# Shaping an antibody Fv against acylphosphatase

The target is acylphosphatase from Methanomicrobiales: MERITAIARGRVQGVGYRHFVETCARATGVHGYVKNLPDGSVEMVAESSPASLSDFIRYAHARDNPGIHVEQIDVSPGPATGEYRGFRVEW

The starting Fv, with each chain numbered sequentially: VH: EVQLVESGGGLVQPGGSLRLSCAASGFTFSSRFIHWVRQAPGKGLEWVARIIPASGNTRYADSVKGRFTISADTSKNTAYLQMNSLRAEDTAVYYCAKWADVDFNPSLGVWGQGTLVTVSS VL: DIQMTQSPSSLSASVGDRVTITCRASQDLSLFDIIYLAWYQQKPGKAPKLLIYWADKLQSGVPSRFSGSGSGTDFTLTISSLQPEDFATYYCQQQVRYTYTFGQGTKVEIK

Computed backbone of the complex, before any changes:
């Protein structure tokens, strides 16, 4: 089990991105949260296997979703804590 | 131009406290990973802490956990390291640093000049 | 914590020499098909400077005489023809998990 802390930048707020990320998390089976930051970026924390996390990050680029434009995702890997029991949108 | 400038170093007695500042310019501060790294005289580099300023997401080295607090004020583009219960082994030059701006690259591409903290009885 | 061990701790060399520095990690540094290993150069009284990221990628502005290689737990920094400005201390760093451990450093000195 691994953990990522990630920051997505681009046109990612006010365009349904957090809901999209939640959908990606359900499809890949990752646990954690997604949260808007005051500077227009989006923070994600996710825990799962390396393979599931790789898929989650790839889907989180939202390349087939009109209206969302992810310019960059910065990913910081680390050990999982097991603290998350699902994936939630934080406000 | 991208810059980080540390300040606040000085001489302090064991058990004392000191707050370091890292003033940032030339980049979007609030969503970047900001780090503190220290180097004892004549020794190697040691990672201390990091923060994502806007969210307050933090991590600490075990050697400083419970004694040091990293924080940020996004309105001032400044990160801080509050150091309490200082010990002689905390004597070091303290650098702040940030990631290079390349996907999946957590390497520290921008460093400040450092500020010296001396803990001496 | 992931332990990072550099070898040698110091070396003496002449301008024009080929220099090789090694770094060994206590755990595999690969994740997401990326090798989370960086190399830094530090001169006395100065902040470190990033040389290599992802084990073998040159940071912008770094001379091509520097190269990195390795995978898993064993990594190498090579300077193909040492220049006067390359006399410094070199550090490897793992970035696959927090504590972001550095090696103890390798000092490259003038012979």
């Amino acid at each position: 089990m691994e953990r990522i802390t990630a920051i997505a930048r681009g046109r990612v707020q006010g365009v349904g991105y957090r809901h999209f990320v939640e959908t990606c998390a359900r499809a890949t089976g990752v646990h954690g949260y997604v949260k808007n930051l005051p500077d227009g970026s989006v923070e994600m924390v996710a825990e799962s296997s390396p393979a599931s996390l790789s898929d989650f990050i790839r889907y989180a680029h939202a390349r087939d979703n009109p209206g969302i434009h992810v310019e960059q995702i910065d990913v910081s890997p680390g050990p999982a804590t097991g603290e998350y029991r699902g994936f939630r949108v934080e406000w | 131009e991208v810059q980080l400038v540390e300040s606040g170093g000085g001489l302090v007695q064991p058990g004392g406290s000191l707050r370091l500042s890292c003033a940032a310019s030339g980049f979007t501060f609030s969503s970047r990973f900001i780090h503190w790294v220290r180097q004892a005289p004549g020794k190697g580099l040691e990672w201390v802490a990091r923060i994502i300023p806007a969210s307050g997401n933090t991590r600490y080295a075990d050697s400083v956990k419970g004694r040091f607090t990293i924080s940020a004020d996004t309105s001032k583009n400044t990160a801080y390291l509050q150091m309490n219960s200082l010990r002689a082994e905390d004597t070091a030059v303290y650098y702040c640093a940030k990631w290079a701006d390349v996907d999946f690259n957590p390497s520290l591409g921008v460093w400040g000049q450092g500020t010296l903290v001396t803990v001496s009885s | 914590d992931i332990q990072m061990t550099q070898s040698p701790s110091s070396l003496s060399a002449s301008v024009g020499d080929r220099v090789t520095i090694t770094c060994r990690a206590s755990q595999d540094l690969s994740l997401f098909d990326i090798i989370y290993l960086a190399w830094y150069q530090q001169k006395p009284g100065k902040a470190p400077k990033l040389l290599i990221y992802w084990a073998d990628k040159l940071q912008s502005g770094v001379p091509s005489r520097f190269s990195g290689s390795g995978s898993g737990t064993d990594f190498t920094l090579t300077i193909s023809s040492l220049q006067p400005e390359d006399f410094a201390t070199y550090y490897c760093q793992q970035q696959v998990r927090y504590t972001y451990t550095f090696g103890q450093g390798t000092k490259v000195e003038i012979k």

Every structure and binding outcome here comes from prediction, not from measurement.

## Heavy-chain CDR-H1 and CDR-H3

Q: What does swapping heavy threonine 28 to isoleucine do to binding?

A: Nothing notable; predicted binding holds steady. Neither version settles into a reliable pose, so there are no CDR-H1 contacts to compare. The starting design remains the reference, the best so far and the base for the next swap.

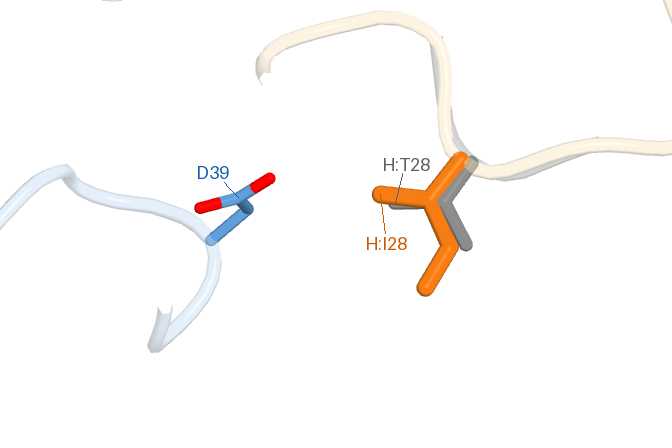
Heavy threonine 28 to isoleucine near target Asp39, with the old side chain gray, the new one orange and the target blue. Throughout, dashed lines are the polar contacts of just the one model drawn; the description keeps to bonds found in a majority of the models.

Q: Does swapping heavy tryptophan 99 to histidine damage binding to the target?

A: It doesn't; predicted binding improves greatly. A defined pose now emerges, in which His99 of CDR-H3 rests against target Asp74 and hydrogen-bonds to it. A compact, polar ring plausibly suits this acidic strand residue better than a bulky indole. This design becomes the reference.

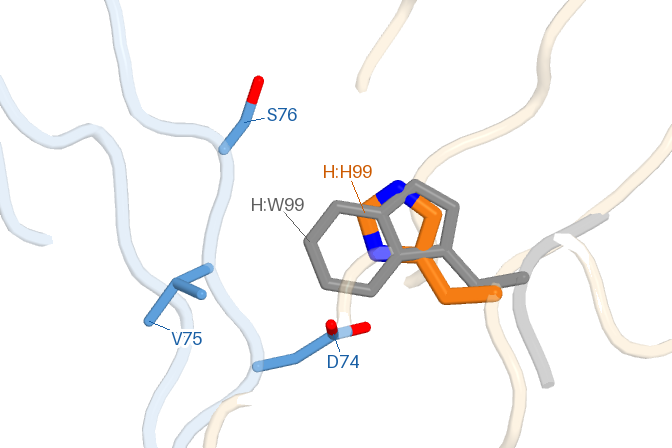
Heavy tryptophan 99 to histidine, with target Asp74, Val75 and Ser76.

Q: How does swapping heavy serine 31 to valine affect binding?

A: It impairs binding in the model. Ser31, in CDR-H1, lies against target Ile7 and hydrogen-bonds to target Asp39 and Ser41. Valine has no hydroxyl and makes no lasting contact. Other contacts go too, including the salt bridge from heavy Asp101 to target Arg9, so the serine may help position its surroundings. Ser31 stays.

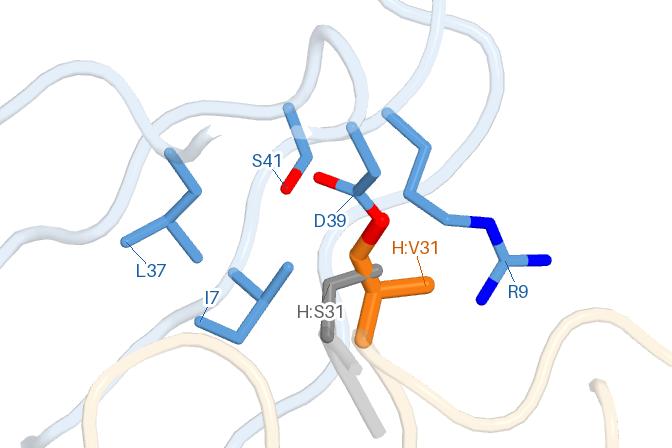
Heavy serine 31 to valine, with target Ile7, Arg9, Asp39 and Ser41.

Q: What happens to binding in the heavy phenylalanine 33 to aspartate variant?

A: It is predicted to fall sharply. The CDR-H1 phenylalanine covers target Thr5, Ile7, Asp74, Val75 and Ser76, spanning two strands. With aspartate, no dependable pose remains. Removing that broad ring and putting a negative charge near target Asp74 probably both hurt. Phe33 is kept.

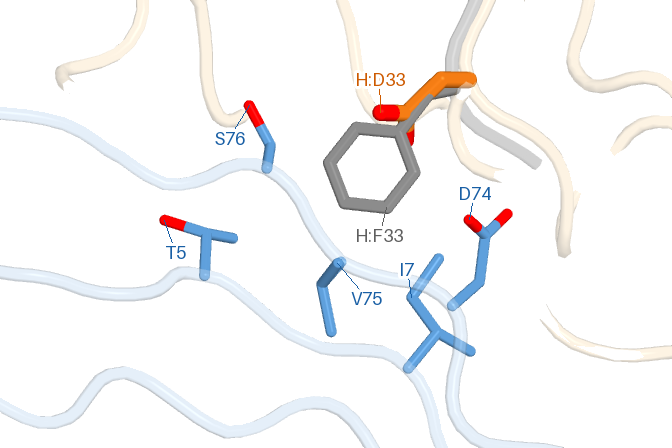
Heavy phenylalanine 33 to aspartate, overlaid on the reference pose, with target Thr5, Ile7, Asp74, Val75 and Ser76.

Q: What does swapping heavy serine 31 to glutamine do to binding?

A: It weakens predicted binding. Glutamine leans on target Arg9 and Asp39 but reproduces neither of serine's hydrogen bonds, and heavy Asp101 again loses its salt bridge. Taken with valine, this suggests that the site wants a side chain both polar and short. The reference is unchanged.

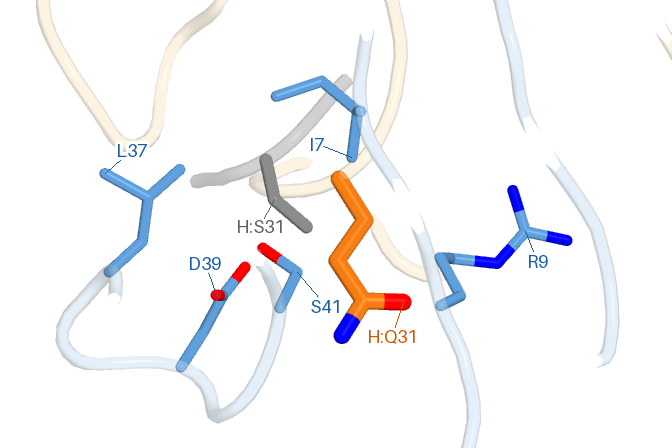
Heavy serine 31 to glutamine, with target Ile7, Arg9, Asp39 and Ser41.

## CDR-L1 and the heavy-chain loops

Q: Does swapping light tyrosine 36 to phenylalanine damage binding?

A: It doesn't; modelled binding improves. Either ring sits against target Pro77 from CDR-L1, and light Tyr100 now hydrogen-bonds to target Ser76. Dropping the hydroxyl may suit the nonpolar proline, though the contacts only partly explain the gain. Phe36 joins heavy His99 in the new reference.

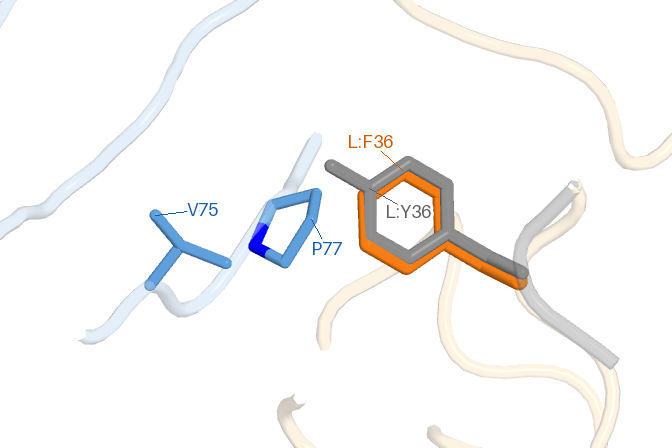
Light tyrosine 36 to phenylalanine, with target Val75 and Pro77.

Q: How does pairing heavy asparagine 57 to aspartate with heavy histidine 99 to arginine affect binding?

A: It severely impairs predicted binding. Asn57 in CDR-H2 only grazes target Thr5, Tyr33 and Glu43, while His99 bonds to target Asp74. With both swapped, the model finds no convincing pose. Aspartate could repel target Glu43, and arginine could be too long despite its complementary charge, but the two effects can't be separated. Neither swap is kept.

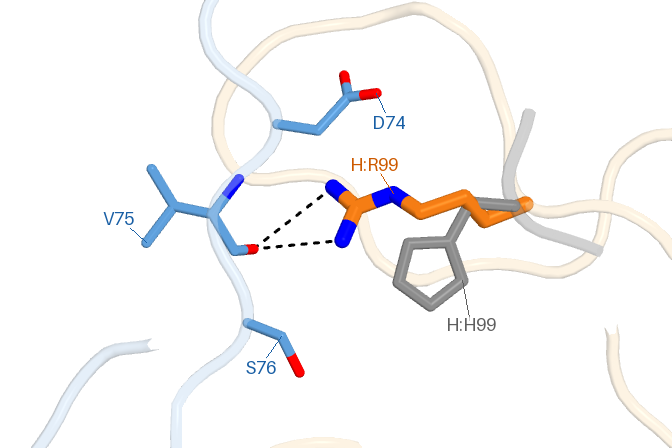
Heavy histidine 99 to arginine, with target Asp74, Val75 and Ser76.

Q: What happens to binding in the light aspartate 33 to proline variant?

A: It is expected to go down. Both residues just brush target Ser54, so the difference seems to lie next door: light Phe32 loses its hold on target Ile4 and Leu53. Proline may bend CDR-L1 into a less useful shape, even though light Leu31 and Phe36 pick up contacts. Light Asp33 stays.

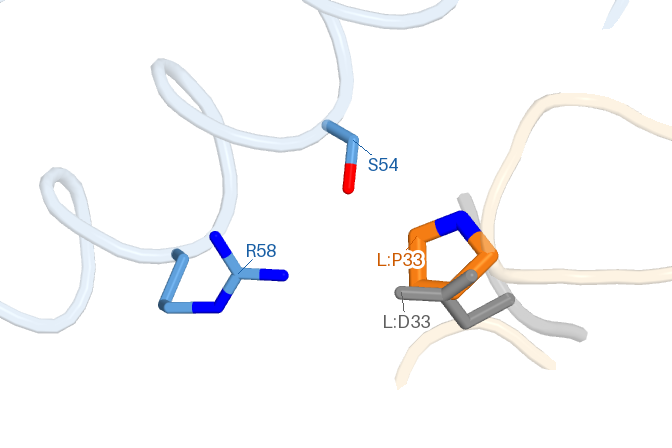
Light aspartate 33 to proline, with target Ser54 and Arg58.

Q: What does combining heavy serine 30 to tyrosine with heavy aspartate 103 to phenylalanine do to binding?

A: It greatly weakens predicted binding. Ser30 hardly reaches target Asp39, whereas tyrosine lies against target Leu37 and Pro38. In CDR-H3, Asp103 hydrogen-bonds to target His61 and the backbone of target Ile73. Phenylalanine trades those bonds for packing and a backbone bond to target Gln72. The lost polar pairing is a plausible cause, but either swap could be responsible. Both are dropped.

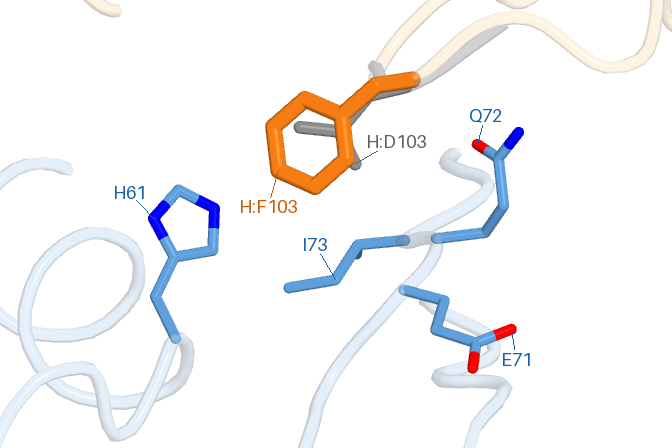
Heavy aspartate 103 to phenylalanine, with target His61, Glu71, Gln72 and Ile73.

## CDR-H2 and the target's strands

Q: Does swapping heavy arginine 50 to asparagine damage binding?

A: It doesn't; computed binding is stable. Both CDR-H2 side chains hydrogen-bond to target Ser76, suggesting that a polar partner matters more here than a positive charge. Small gains and losses elsewhere appear to cancel, and the reference keeps Arg50.

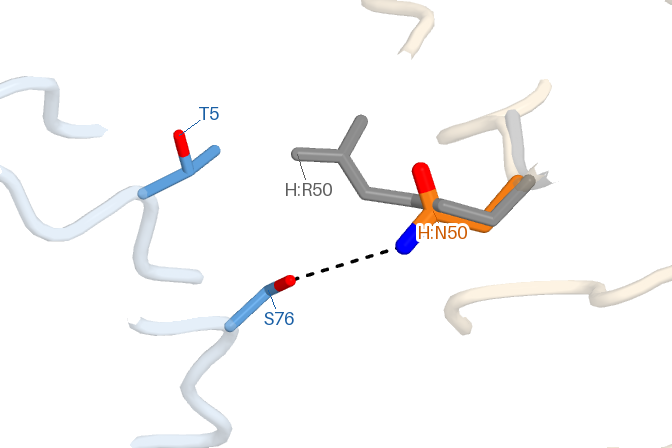
Heavy arginine 50 to asparagine, with target Thr5 and Ser76.

## CDR-H3 and CDR-L1 along the strand and helix

Q: How does heavy proline 106 to asparagine, together with light phenylalanine 32 to tryptophan, affect binding?

A: It badly impairs binding in the prediction. Heavy Pro106 rests on target Val75, and light Phe32 nestles against target Ile4, Leu53 and Ser54, between strand and helix. The double swap leaves no trustworthy pose. Asparagine may loosen CDR-H3, or tryptophan may crowd its site; this design can't tell us which. Neither is carried forward.

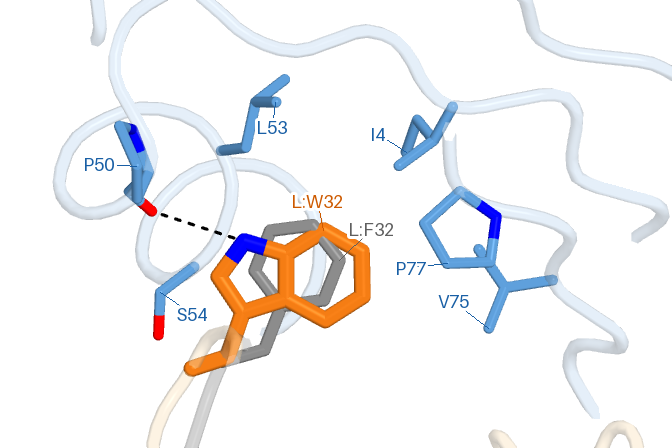
Light phenylalanine 32 to tryptophan, with target Ile4, Pro50, Leu53, Ser54, Val75 and Pro77.

Q: What happens to binding in the heavy valine 102 to proline variant?

A: It likely stays put, according to the model. Valine and proline each only skim target Gln72. Heavy Asp103 loses its bond to target His61 while CDR-H2 gains several contacts, so that bond alone appears dispensable in this setting. The reference keeps Val102.

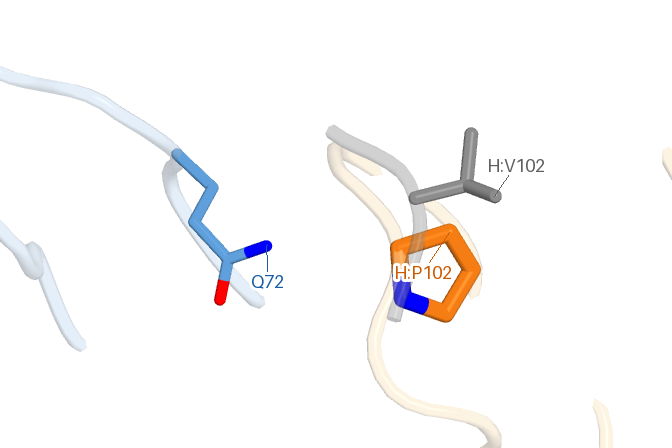
Heavy valine 102 to proline, with target Gln72.

Q: What does combining light phenylalanine 32 to leucine with light glutamine 95 to arginine do to binding?

A: Nothing notable; modelled binding holds steady. Leucine keeps the ring's contacts with target Ile4, Leu53 and Ser54 and adds target Ile57, hinting that this patch needn't have an aromatic partner. In CDR-L3, arginine stays as marginal to target Pro77 as glutamine is. Neither swap is adopted.

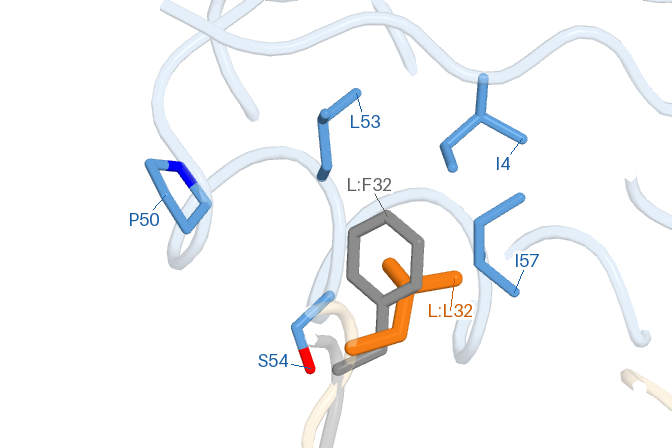
Light phenylalanine 32 to leucine, with target Ile4, Pro50, Leu53, Ser54 and Ile57.

Q: Does swapping heavy valine 102 to arginine damage binding?

A: It doesn't; predicted binding is stable. Valine's glancing touch on target Gln72 becomes a hydrogen bond, but one made through the binder's backbone. With valine, proline and arginine faring alike, the side chain here seems to matter little. Val102 remains.

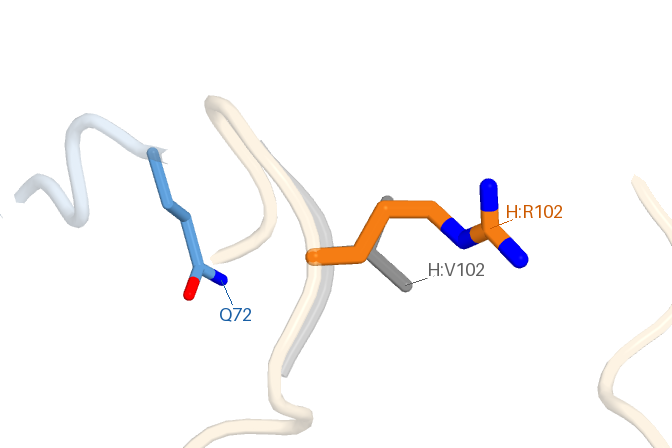
Heavy valine 102 to arginine, with target Gln72.

Q: How does swapping heavy histidine 99 back to tryptophan affect binding?

A: It strongly impairs predicted binding. Tryptophan spreads across target Asp74, Val75 and Ser76 but gives up the hydrogen bond to Asp74. Heavy Phe33 also loses target Val75, and heavy Arg50 loses its bond to target Ser76. The larger ring seems to displace useful neighbors, reinforcing the case for a compact polar residue. His99 stays.

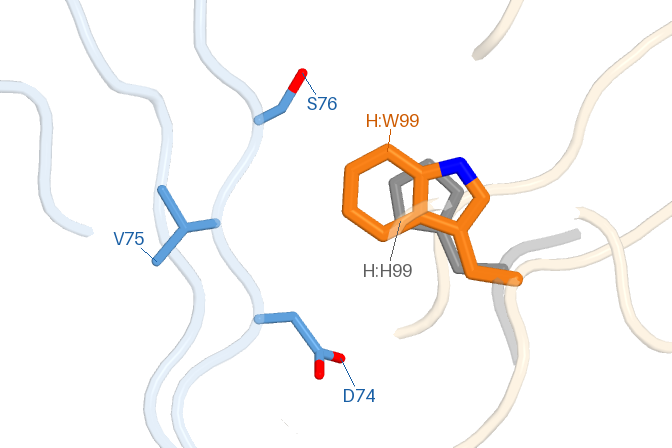
Heavy histidine 99 to tryptophan, with target Asp74, Val75 and Ser76.

Q: What happens to binding with both heavy phenylalanine 104 to leucine and light phenylalanine 32 to methionine?

A: It is predicted to rise sharply. Heavy Leu104 keeps the contact with target Ile57 and the backbone-to-backbone bond with target Ile73, and trades target Val75 for packing on His61 and Ile73. Light Met32 keeps target Ile4 and Ser54 and exchanges Leu53 for Ile57. Light Leu31 and Val96 and heavy Ile52 gain contacts too.

Flexible nonpolar side chains may fit along the helix better than two rigid rings, though neither swap can claim the credit alone. Both enter the reference.

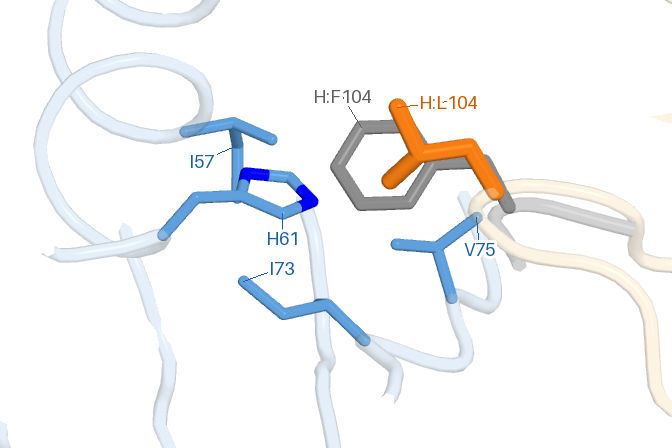
Heavy phenylalanine 104 to leucine, with target Ile57, His61, Ile73 and Val75.

Q: What does swapping heavy aspartate 103 to isoleucine do to binding?

A: It weakens predicted binding by a wide margin. Isoleucine still touches target His61 and makes a backbone bond to target Gln72, but aspartate's bonds to His61 and the target Ile73 backbone vanish. Heavy Leu104 also slips off target His61. This lone swap echoes the earlier phenylalanine design, suggesting that nonpolar packing can't replace the carboxylate. Asp103 stays.

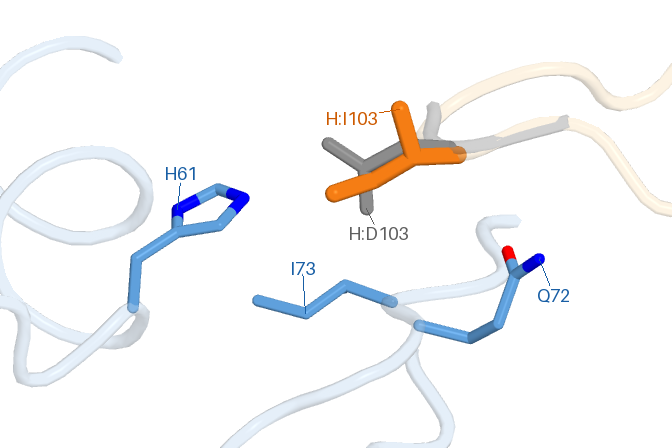
Heavy aspartate 103 to isoleucine, with target His61, Gln72 and Ile73.

## The whole interface

The best design carries heavy tryptophan 99 to histidine, heavy phenylalanine 104 to leucine, light phenylalanine 32 to methionine and light tyrosine 36 to phenylalanine. It has a confidently modelled interface and is predicted to bind far better than the start.

Its sequence: VH: EVQLVESGGGLVQPGGSLRLSCAASGFTFSSRFIHWVRQAPGKGLEWVARIIPASGNTRYADSVKGRFTISADTSKNTAYLQMNSLRAEDTAVYYCAKHADVDLNPSLGVWGQGTLVTVSS VL: DIQMTQSPSSLSASVGDRVTITCRASQDLSLMDIIFLAWYQQKPGKAPKLLIYWADKLQSGVPSRFSGSGSGTDFTLTISSLQPEDFATYYCQQQVRYTYTFGQGTKVEIK

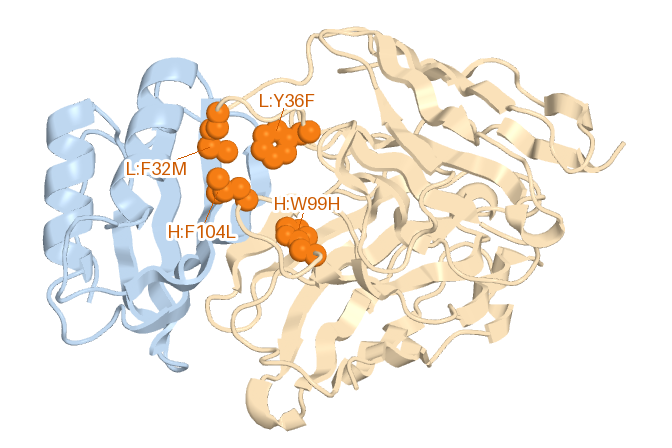
The whole final complex, with the target pale blue, the binder pale orange and side chains that differ from the start as orange spheres.

So what does this target want? The predictions favor a binder built along its strand from Gln72 to Pro77. That means a compact hydrogen-bonding histidine at heavy 99 for target Asp74, a broad nonpolar ring at heavy 33, and aspartate at heavy 103 for target His61 and the Ile73 backbone. Target Ser76 accepts either polar partner tried at heavy 50, while target Pro77 favors phenylalanine over tyrosine at light 36.

Along the helix, the predictions favor flexible nonpolar side chains around target Ile57, with heavy Leu104 and light Met32 supported as a pair. At the target's Asp39 loop, they favor a small hydroxyl at heavy 31, which appears to help preserve the salt bridge from heavy Asp101 to target Arg9. Heavy 102 is permissive.

They argue against tryptophan at heavy 99, aspartate at heavy 33, valine or glutamine at heavy 31, nonpolar residues at heavy 103 and proline at light 33. Above all, they disfavor giving up well-placed hydrogen bonds for extra bulk.